A binder for this site on the beta transducin-like protein het-e4s, from leotiomyceta, had to suit a helical surface of mixed chemistry. Tyrosines and aliphatic side chains lay beside a run of asparagines, whose amides are costly to bury without hydrogen-bond partners. All structures and binding effects here were computed, not measured.

The target sequence, possibly one domain of the protein: MYERVLEGYEKVLGPEHTSTLNAANNLGILYVDQGRHNEAETMYKRALKGKEKAWGPEHTSTLDTVNNLGILYAYQGDTRRLR

The starting minibinder, 81 residues long: SEEIEKIKKLVELLEFTIFNIELLEEMIEEFKRKLKGDDDDRKPIRQNKIENLEKDLEEEKKELIKIIEELIEEIKEEEEQ

Folding the sequences together gives this model.
Amino acid sequence: MYERVLEGYEKVLGPEHTSTLNAANNLGILYVDQGRHNEAETMYKRALKGKEKAWGPEHTSTLDTVNNLGILYAYQGDTRRLR
Amino acid sequence: SEEIEKIKKLVELLEFTIFNIELLEEMIEEFKRKLKGDDDDRKPIRQNKIENLEKDLEEEKKELIKIIEELIEEIKEEEEQ
């Protein structure tokens, strides 16, 4: 469902447009909530790479995505212990 | 024509933007419901995700207005020709 929004923005606006990058970050948030951690990591890394290129590593939107990756990695550590 | 292709592109962007806004609103409402059941350790994490989604929602609403304004301008230019 949300994958179609990301794919559409990529084709029309390009992979580095604000709307495309925000869609990728938001898809990552959804994937984490669904337990799809590998897919979430892929989306967050895409968003991070594009945001760093567009606004630099210190922009607040870039730092939001860095924080999301950090939370994801902490989650993966907790999940390993629960197995 | 060039003008019609610009209009088609703007209509497509409008569709994606509206769909994105609807999904963001649904995600925010779902996360707010889940927040009430979170323990103290998880509440700050979910609140941060809600803030991310709310920030993006506001940006998309601004983008929607820009797309509508651009579409109106393109339609006016087509009528003048």
């Amino acid at each position: 469902m949300y994958e179609r929004v990301l794919e559409g923005y990529e084709k029309v606006l390009g992979p580095e447009h604000t709307s495309t990058l925000n869609a990728a970050n938001n898809l990552g948030i959804l994937y984490v909530d669904q337990g799809r951690h590998n897919e979430a990591e892929t989306m967050y890394k895409r968003a991070l790479k594009g945001k760093e290129k567009a606004w630099g590593p210190e922009h607040t939107s870039t730092l939001d995505t860095v924080n999301n990756l950090g939370i994801l990695y902490a989650y993966q550590g907790d999940t390993r212990r629960l197995r | 024509s060039e003008e019609i292709e610009k209009i088609k592109k703007l209509v497509e962007l409008l569709e994606f933007t509206i769909f994105n806004i609807e999904l963001l609103e649904e995600m925010i409402e779902e996360f707010k419901r889940k927040l009430k059941g979170d323990d103290d350790d998880r509440k700050p994490i979910r609140q941060n995700k809600i803030e991310n989604l709310e920030k993006d929602l506001e940006e998309e609403k601004k983008e929607l207005i820009k797309i509508i304004e651009e579409l109106i301008e393109e339609i006016k230019e087509e009528e003048e020709q």

## Mutant 1: N52Q

Binder Asn52, in helix 2, had no assignable contacts, since the starting design could not be placed reliably. N52Q was predicted to favor binding strongly, and this mutant became the working design. Gln52 hydrogen-bonded to target Asn25 and Asn68 and rested against Ile29 and Asp64. The extra methylene probably brought its amide within reach of these partners.

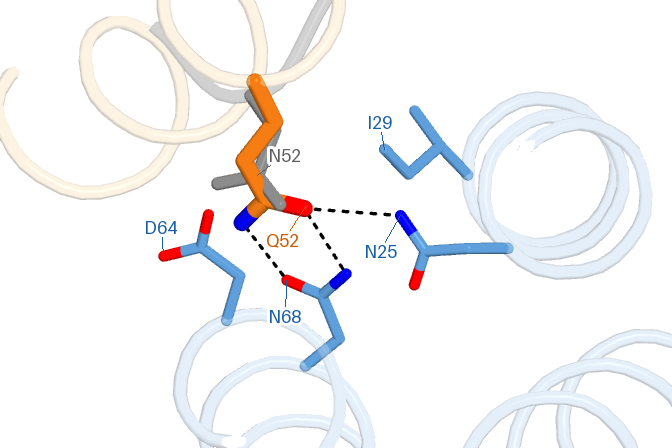
N52Q is shown with the old side chain gray, the new one orange, and target Asn25, Ile29, Asp64 and Asn68 blue. Dashes in these pictures mark polar contacts in a single prediction; only those that persist from model to model count as bonds in the text.

## Mutant 2: L13W and D56Q

Binder Leu13, in helix 1, lay against target Tyr9, Val12 and Leu13, while binder Asp56, in helix 2, hydrogen-bonded to target Asn22 and Asn26. Predicted affinity following L13W and D56Q turned out about the same, and neither was kept. The tryptophan retained only target Leu13 and the glutamine only Asn22, so larger side chains seemed to add nothing.

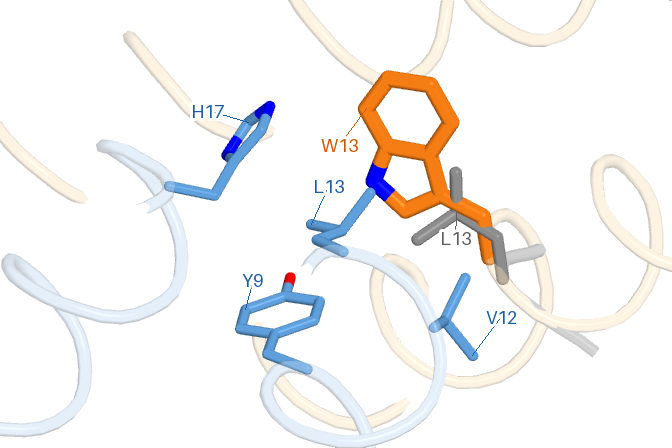
L13W is shown with target Tyr9, Val12, Leu13 and His17.

## Mutant 3: F19N and L53F

Binder Phe19, in helix 1, contacted target Arg4 and Val5, and binder Leu53, in helix 2, met target Asn26 and Ile29. With F19N and L53F, modelled affinity was greatly lowered. Phe53 kept the leucine's partners, but Asn19 only grazed Val5. Lost nonpolar contact may have mattered, though neither edit was tested alone.

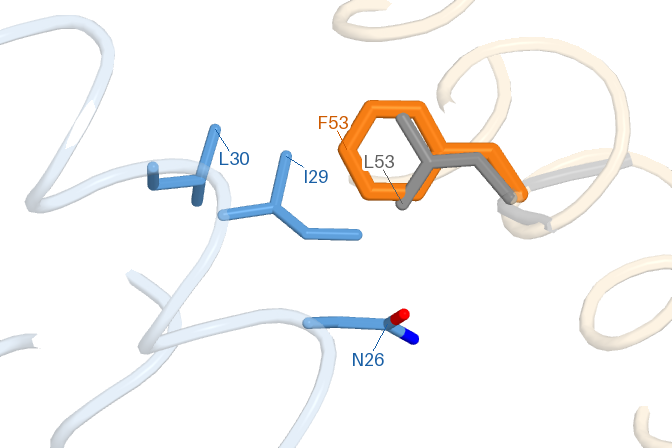
L53F is shown with target Asn26, Ile29 and Leu30.

## Mutant 4: N20H

Binder Asn20, in helix 1, hydrogen-bonded to target Tyr2 and Tyr9 and touched Val5. Following N20H, computed affinity decreased. His20 preserved those contacts and also reached target Ala23, so the contacts did not explain the drop, although the ring may have fitted poorly.

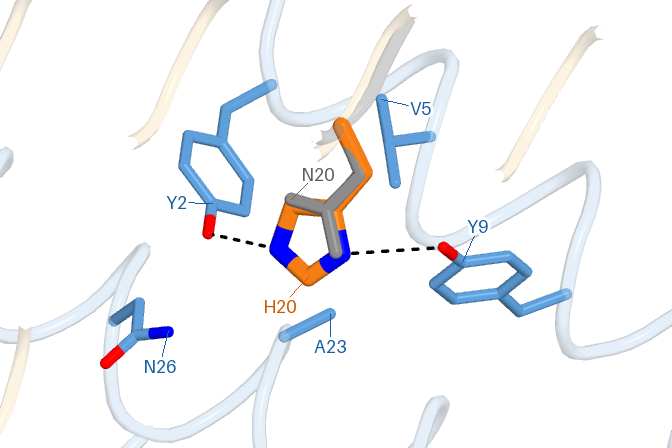
N20H is shown with target Tyr2, Val5, Tyr9 and Ala23.

## Mutant 5: L13I and E60F

Binder Leu13 covered target Tyr9, Val12 and Leu13, and binder Glu60, in helix 2, hydrogen-bonded to target Tyr9 and Ser19. Together, L13I and E60F were predicted to disfavor binding. Ile13 lost Tyr9, while Phe60 lay against target Tyr9, Ser19 and Asn22 without hydrogen bonds. Either loss could have been responsible.

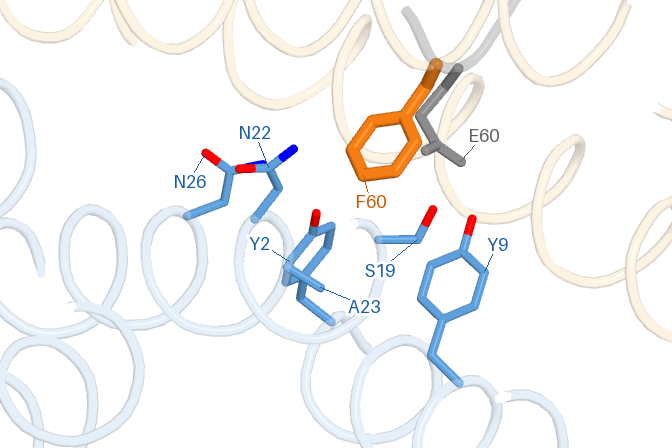
E60F is shown with target Tyr9, Ser19 and Asn22.

## Mutant 6: K34Y

Binder Lys34, in helix 1, formed a salt bridge with target Asp33. Expected affinity following K34Y turned out far lower. Tyr34 hardly reached the aspartate, suggesting that the charge pair had secured this end of the helix.

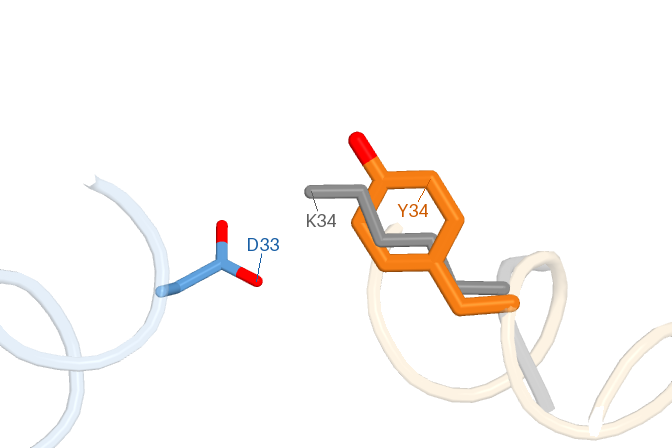
K34Y is shown with target Asp33.

## Mutant 7: D56A

D56A removed the binder carboxylate that hydrogen-bonded to target Asn22 and Asn26. Relative to the working design, predicted affinity was neither clearly raised nor lowered, and the edit was dropped. Ala56 merely brushed Asn26. The aspartate's bonds may only just have repaid the cost of shedding its water.

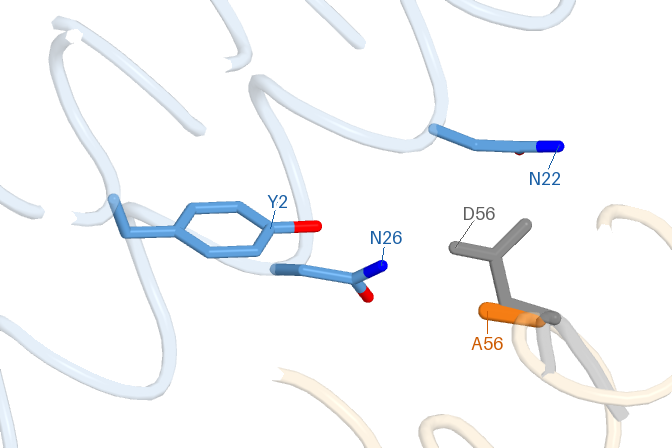
D56A is shown with target Tyr2, Asn22 and Asn26.

## Mutant 8: K9P and L24M

In binder helix 1, Lys9 skimmed target Val12, and Leu24 skimmed target Tyr2 and Asn26. Following K9P and L24M, modelled affinity decreased. The new residues made the same faint contacts. Proline, lacking a backbone NH, may have disturbed the helix, but its effect was not isolated.

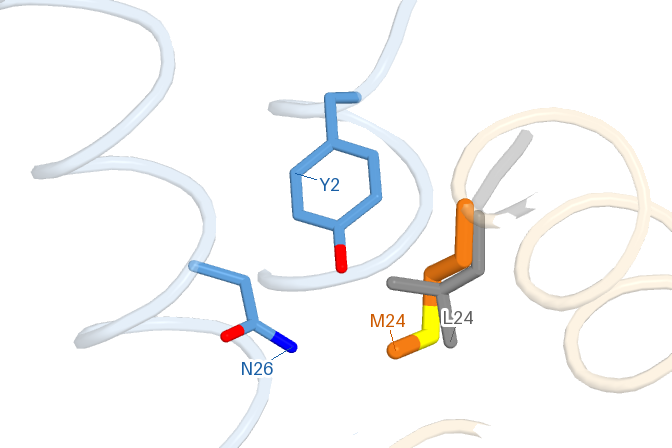
L24M is shown with target Tyr2 and Asn26.

## Mutant 9: F31N

Binder Phe31, in helix 1, rested on target Ile29 and Asp33. F31N was predicted to disfavor binding heavily. Asn31 scarcely touched Asp33, binder Lys34 lost its salt bridge, and binder Asn20 lost its bond to target Tyr9. The ring probably both covered Ile29 and helped seat the helix.

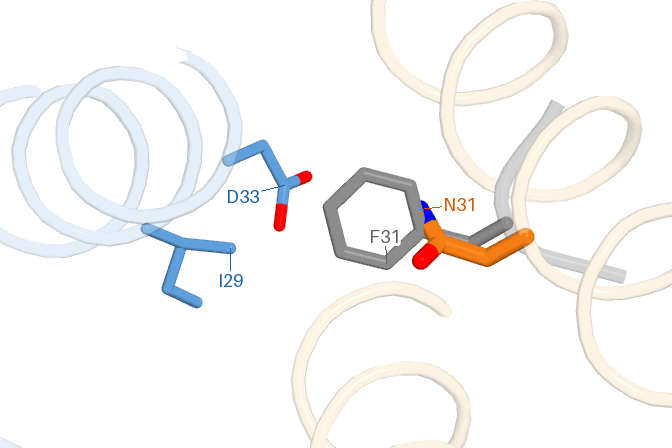
F31N is shown with target Ile29 and Asp33.

## Mutant 10: T17V

Binder Thr17, in helix 1, made only glancing contact with target Tyr9. Computed affinity following T17V turned out higher, and the edit joined the working design. Val17 settled against Tyr9, and binder Leu24 against target Tyr2. Exchanging a hydroxyl for a methyl likely suited the aromatic ring while adding little bulk.

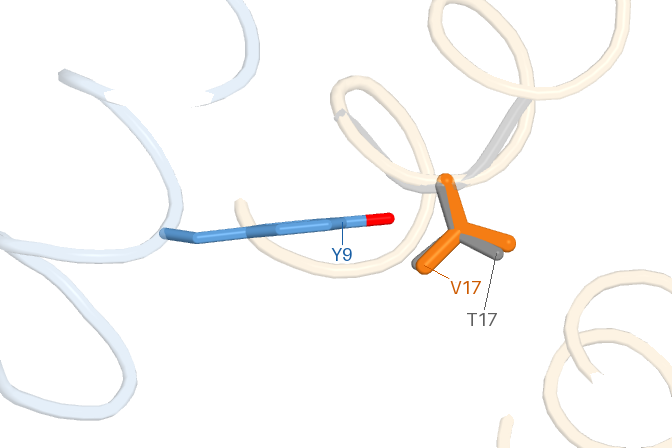
T17V is shown with target Tyr9.

## Mutant 11: N20F

N20F replaced the binder amide that bridged target Tyr2 and Tyr9. Relative to the working design, predicted affinity was sharply lowered. Phe20 contacted target Tyr2, Val5, Tyr9 and Ala23 but formed no hydrogen bonds, plausibly leaving the tyrosine hydroxyls covered and short of partners.

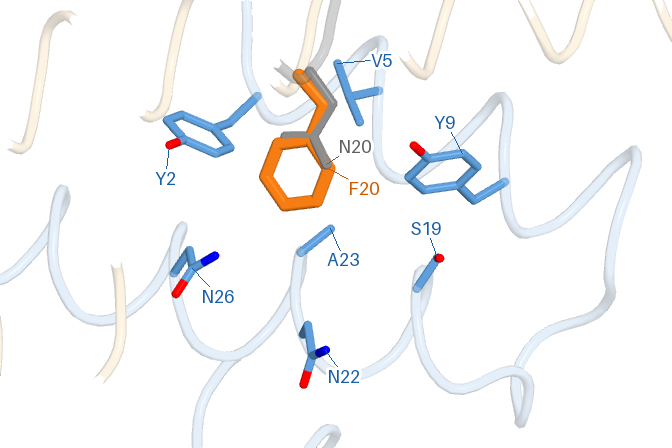
N20F is shown with target Tyr2, Val5, Tyr9 and Ala23.

## Mutant 12: M27K

Binder Met27, in helix 1, leaned on target Tyr2. Following M27K, expected affinity decreased steeply. Lys27 met target Leu30 instead, and placing a charge in these largely nonpolar surroundings was probably costly.

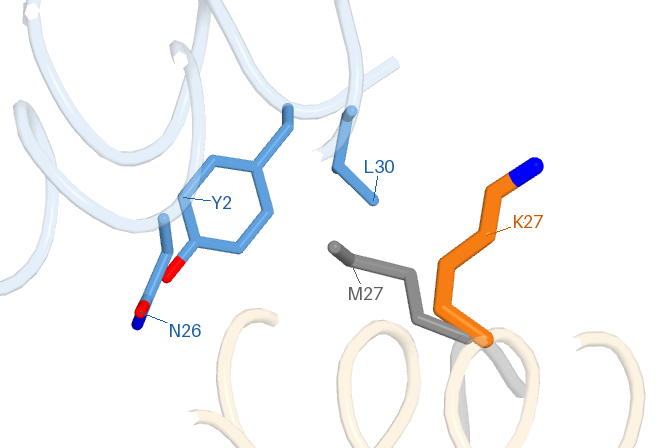
M27K is shown with target Tyr2, Asn26 and Leu30.

## Mutant 13: F16G

Binder Phe16, in helix 1, lay across target Gly8, Tyr9 and Val12. F16G strongly disfavored binding in the prediction. Gly16 only grazed Tyr9, and binder Glu12 lost its salt bridge to target Lys11. Glycine likely emptied the space above Gly8 and loosened the binder helix.

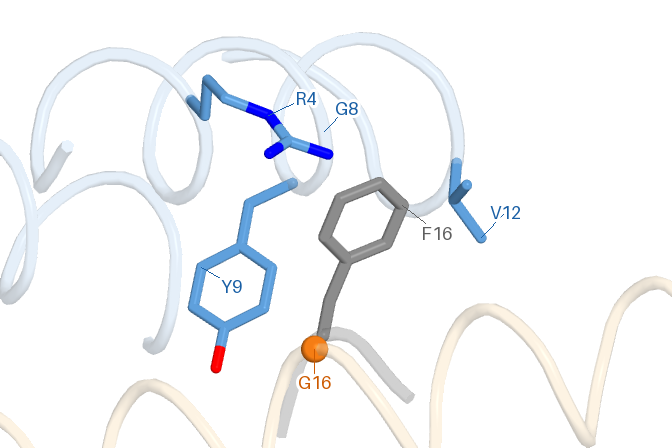
F16G is shown with target Arg4, Gly8, Tyr9 and Val12.

## Mutant 14: N48L

Binder Asn48, in helix 2, lightly touched target Asn67 and Asn68. Modelled affinity following N48L turned out far lower. Leu48 brushed only Asn67, while distant binder Asn20 lost its bonds to target Tyr2 and Tyr9. The local contacts did not explain so large an effect, and the whole binder may have shifted.

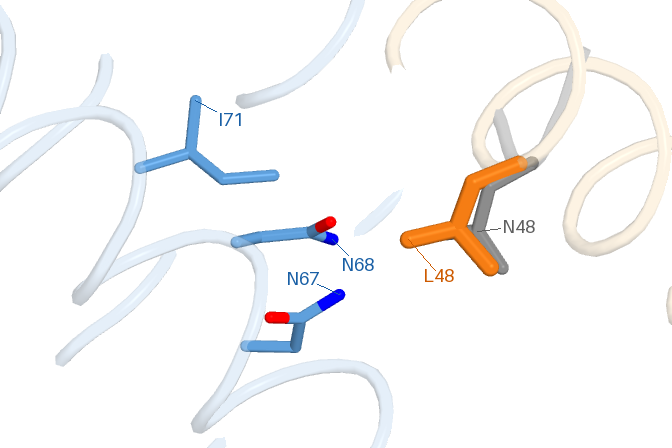
N48L is shown with target Asn67, Asn68 and Ile71.

## Mutant 15: F16Y

F16Y added a hydroxyl to the binder ring covering target Gly8, Tyr9 and Val12. Predicted affinity was neither appreciably raised nor lowered, so Phe16 stayed. Tyr16 had the same partners, suggesting that the ring was what mattered.

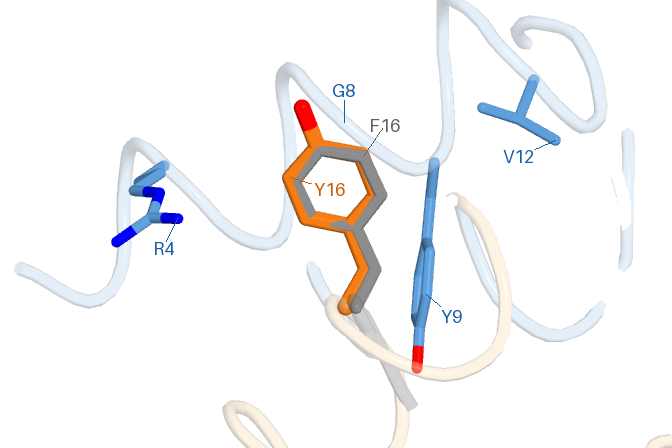
F16Y is shown with target Arg4, Gly8, Tyr9 and Val12.

## Mutant 16: F19M and D56S

Binder Phe19 contacted target Arg4 and Val5, while binder Asp56 now touched target Asn22 and hydrogen-bonded to Asn26. Following F19M and D56S, computed affinity increased, and both entered the working design. Met19 retained Val5, and Ser56 retained the bond to Asn26. Methionine may have supplied enough nonpolar contact, and serine a hydrogen bond without a buried charge, but their contributions could not be separated.

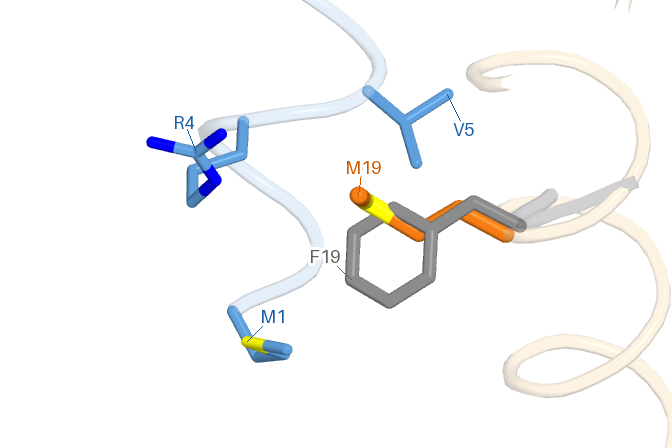
F19M is shown with target Met1, Arg4 and Val5.

## Mutant 17: N20E and E63F

Binder Asn20 still bridged target Tyr2 and Tyr9, whereas binder Glu63, in helix 2, had no lasting partner. N20E with E63F had a roughly neutral influence on predicted binding, and neither was kept. Glu20 preserved the hydrogen bonds, and Phe63 reached target Leu13 and His17. Glutamate may have stood in for the amide, or the edits may have offset each other.

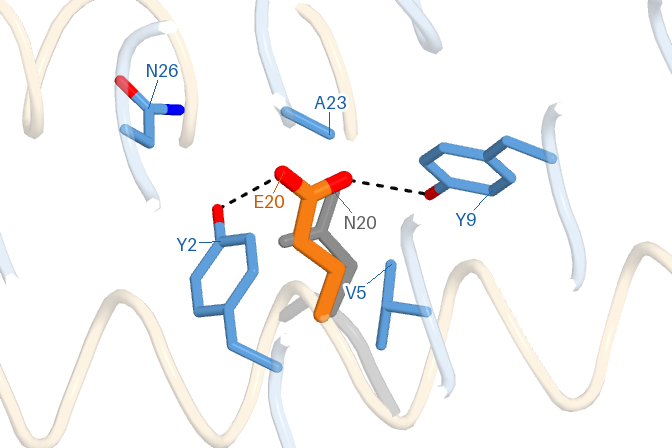
N20E is shown with target Tyr2, Val5 and Tyr9.

## Mutant 18: K49P and E60A

In binder helix 2, Lys49 lay against target Ile29, and Glu60 hydrogen-bonded to target Tyr9. Expected affinity following K49P and E60A turned out lower. Pro49 still met Ile29, but Ala60 made no stable contact. Helix strain from proline, the missing hydrogen bond, or both could explain the decline.

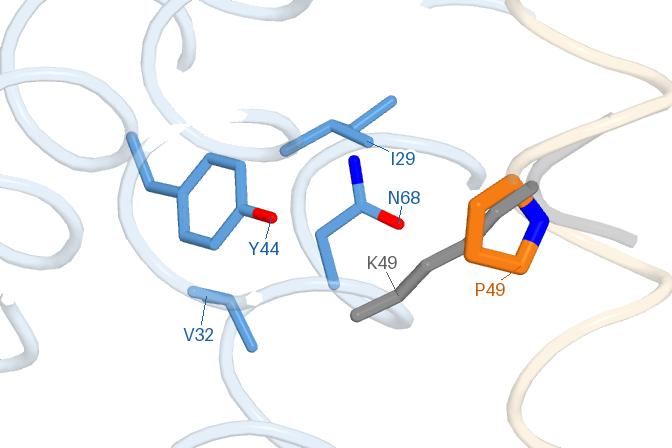
K49P is shown with target Ile29, Val32, Tyr44 and Asn68.

## What the predictions favored

The best design carried T17V, F19M, N52Q and D56S, and was predicted to bind far better than the start, with a well-defined interface.

Its sequence: SEEIEKIKKLVELLEFVIMNIELLEEMIEEFKRKLKGDDDDRKPIRQNKIEQLEKSLEEEKKELIKIIEELIEEIKEEEEQ

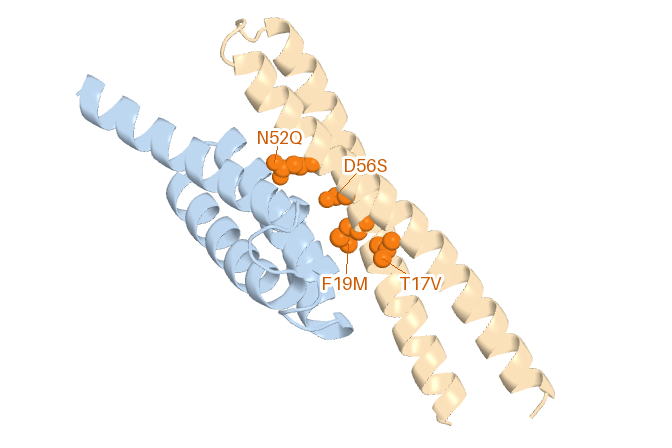
The final complex is shown with the target pale blue, the binder pale orange and the changed side chains as orange spheres.

Along binder helix 1, the predictions favored nonpolar cover: an aromatic ring at 16 over target Gly8, valine at 17 against Tyr9, methionine at 27 against Tyr2 and phenylalanine at 31 against Ile29. They also favored a compact hydrogen-bonding residue at binder position 20, between the target tyrosines, and lysine at 34 opposite target Asp33.

On binder helix 2, they favored glutamine at 52, reaching target Asn25 and Asn68. Binder position 56 was tolerant, with serine favored when paired with methionine at 19.

The predictions argued against rings at binder position 20, lysine at 27, leucine at 48, and removing the rings at 16 and 31 or the charge at 34. Less certainly, because those edits came in pairs, they also argued against helical prolines and against losing the hydrogen bond from binder Glu60 to target Tyr9.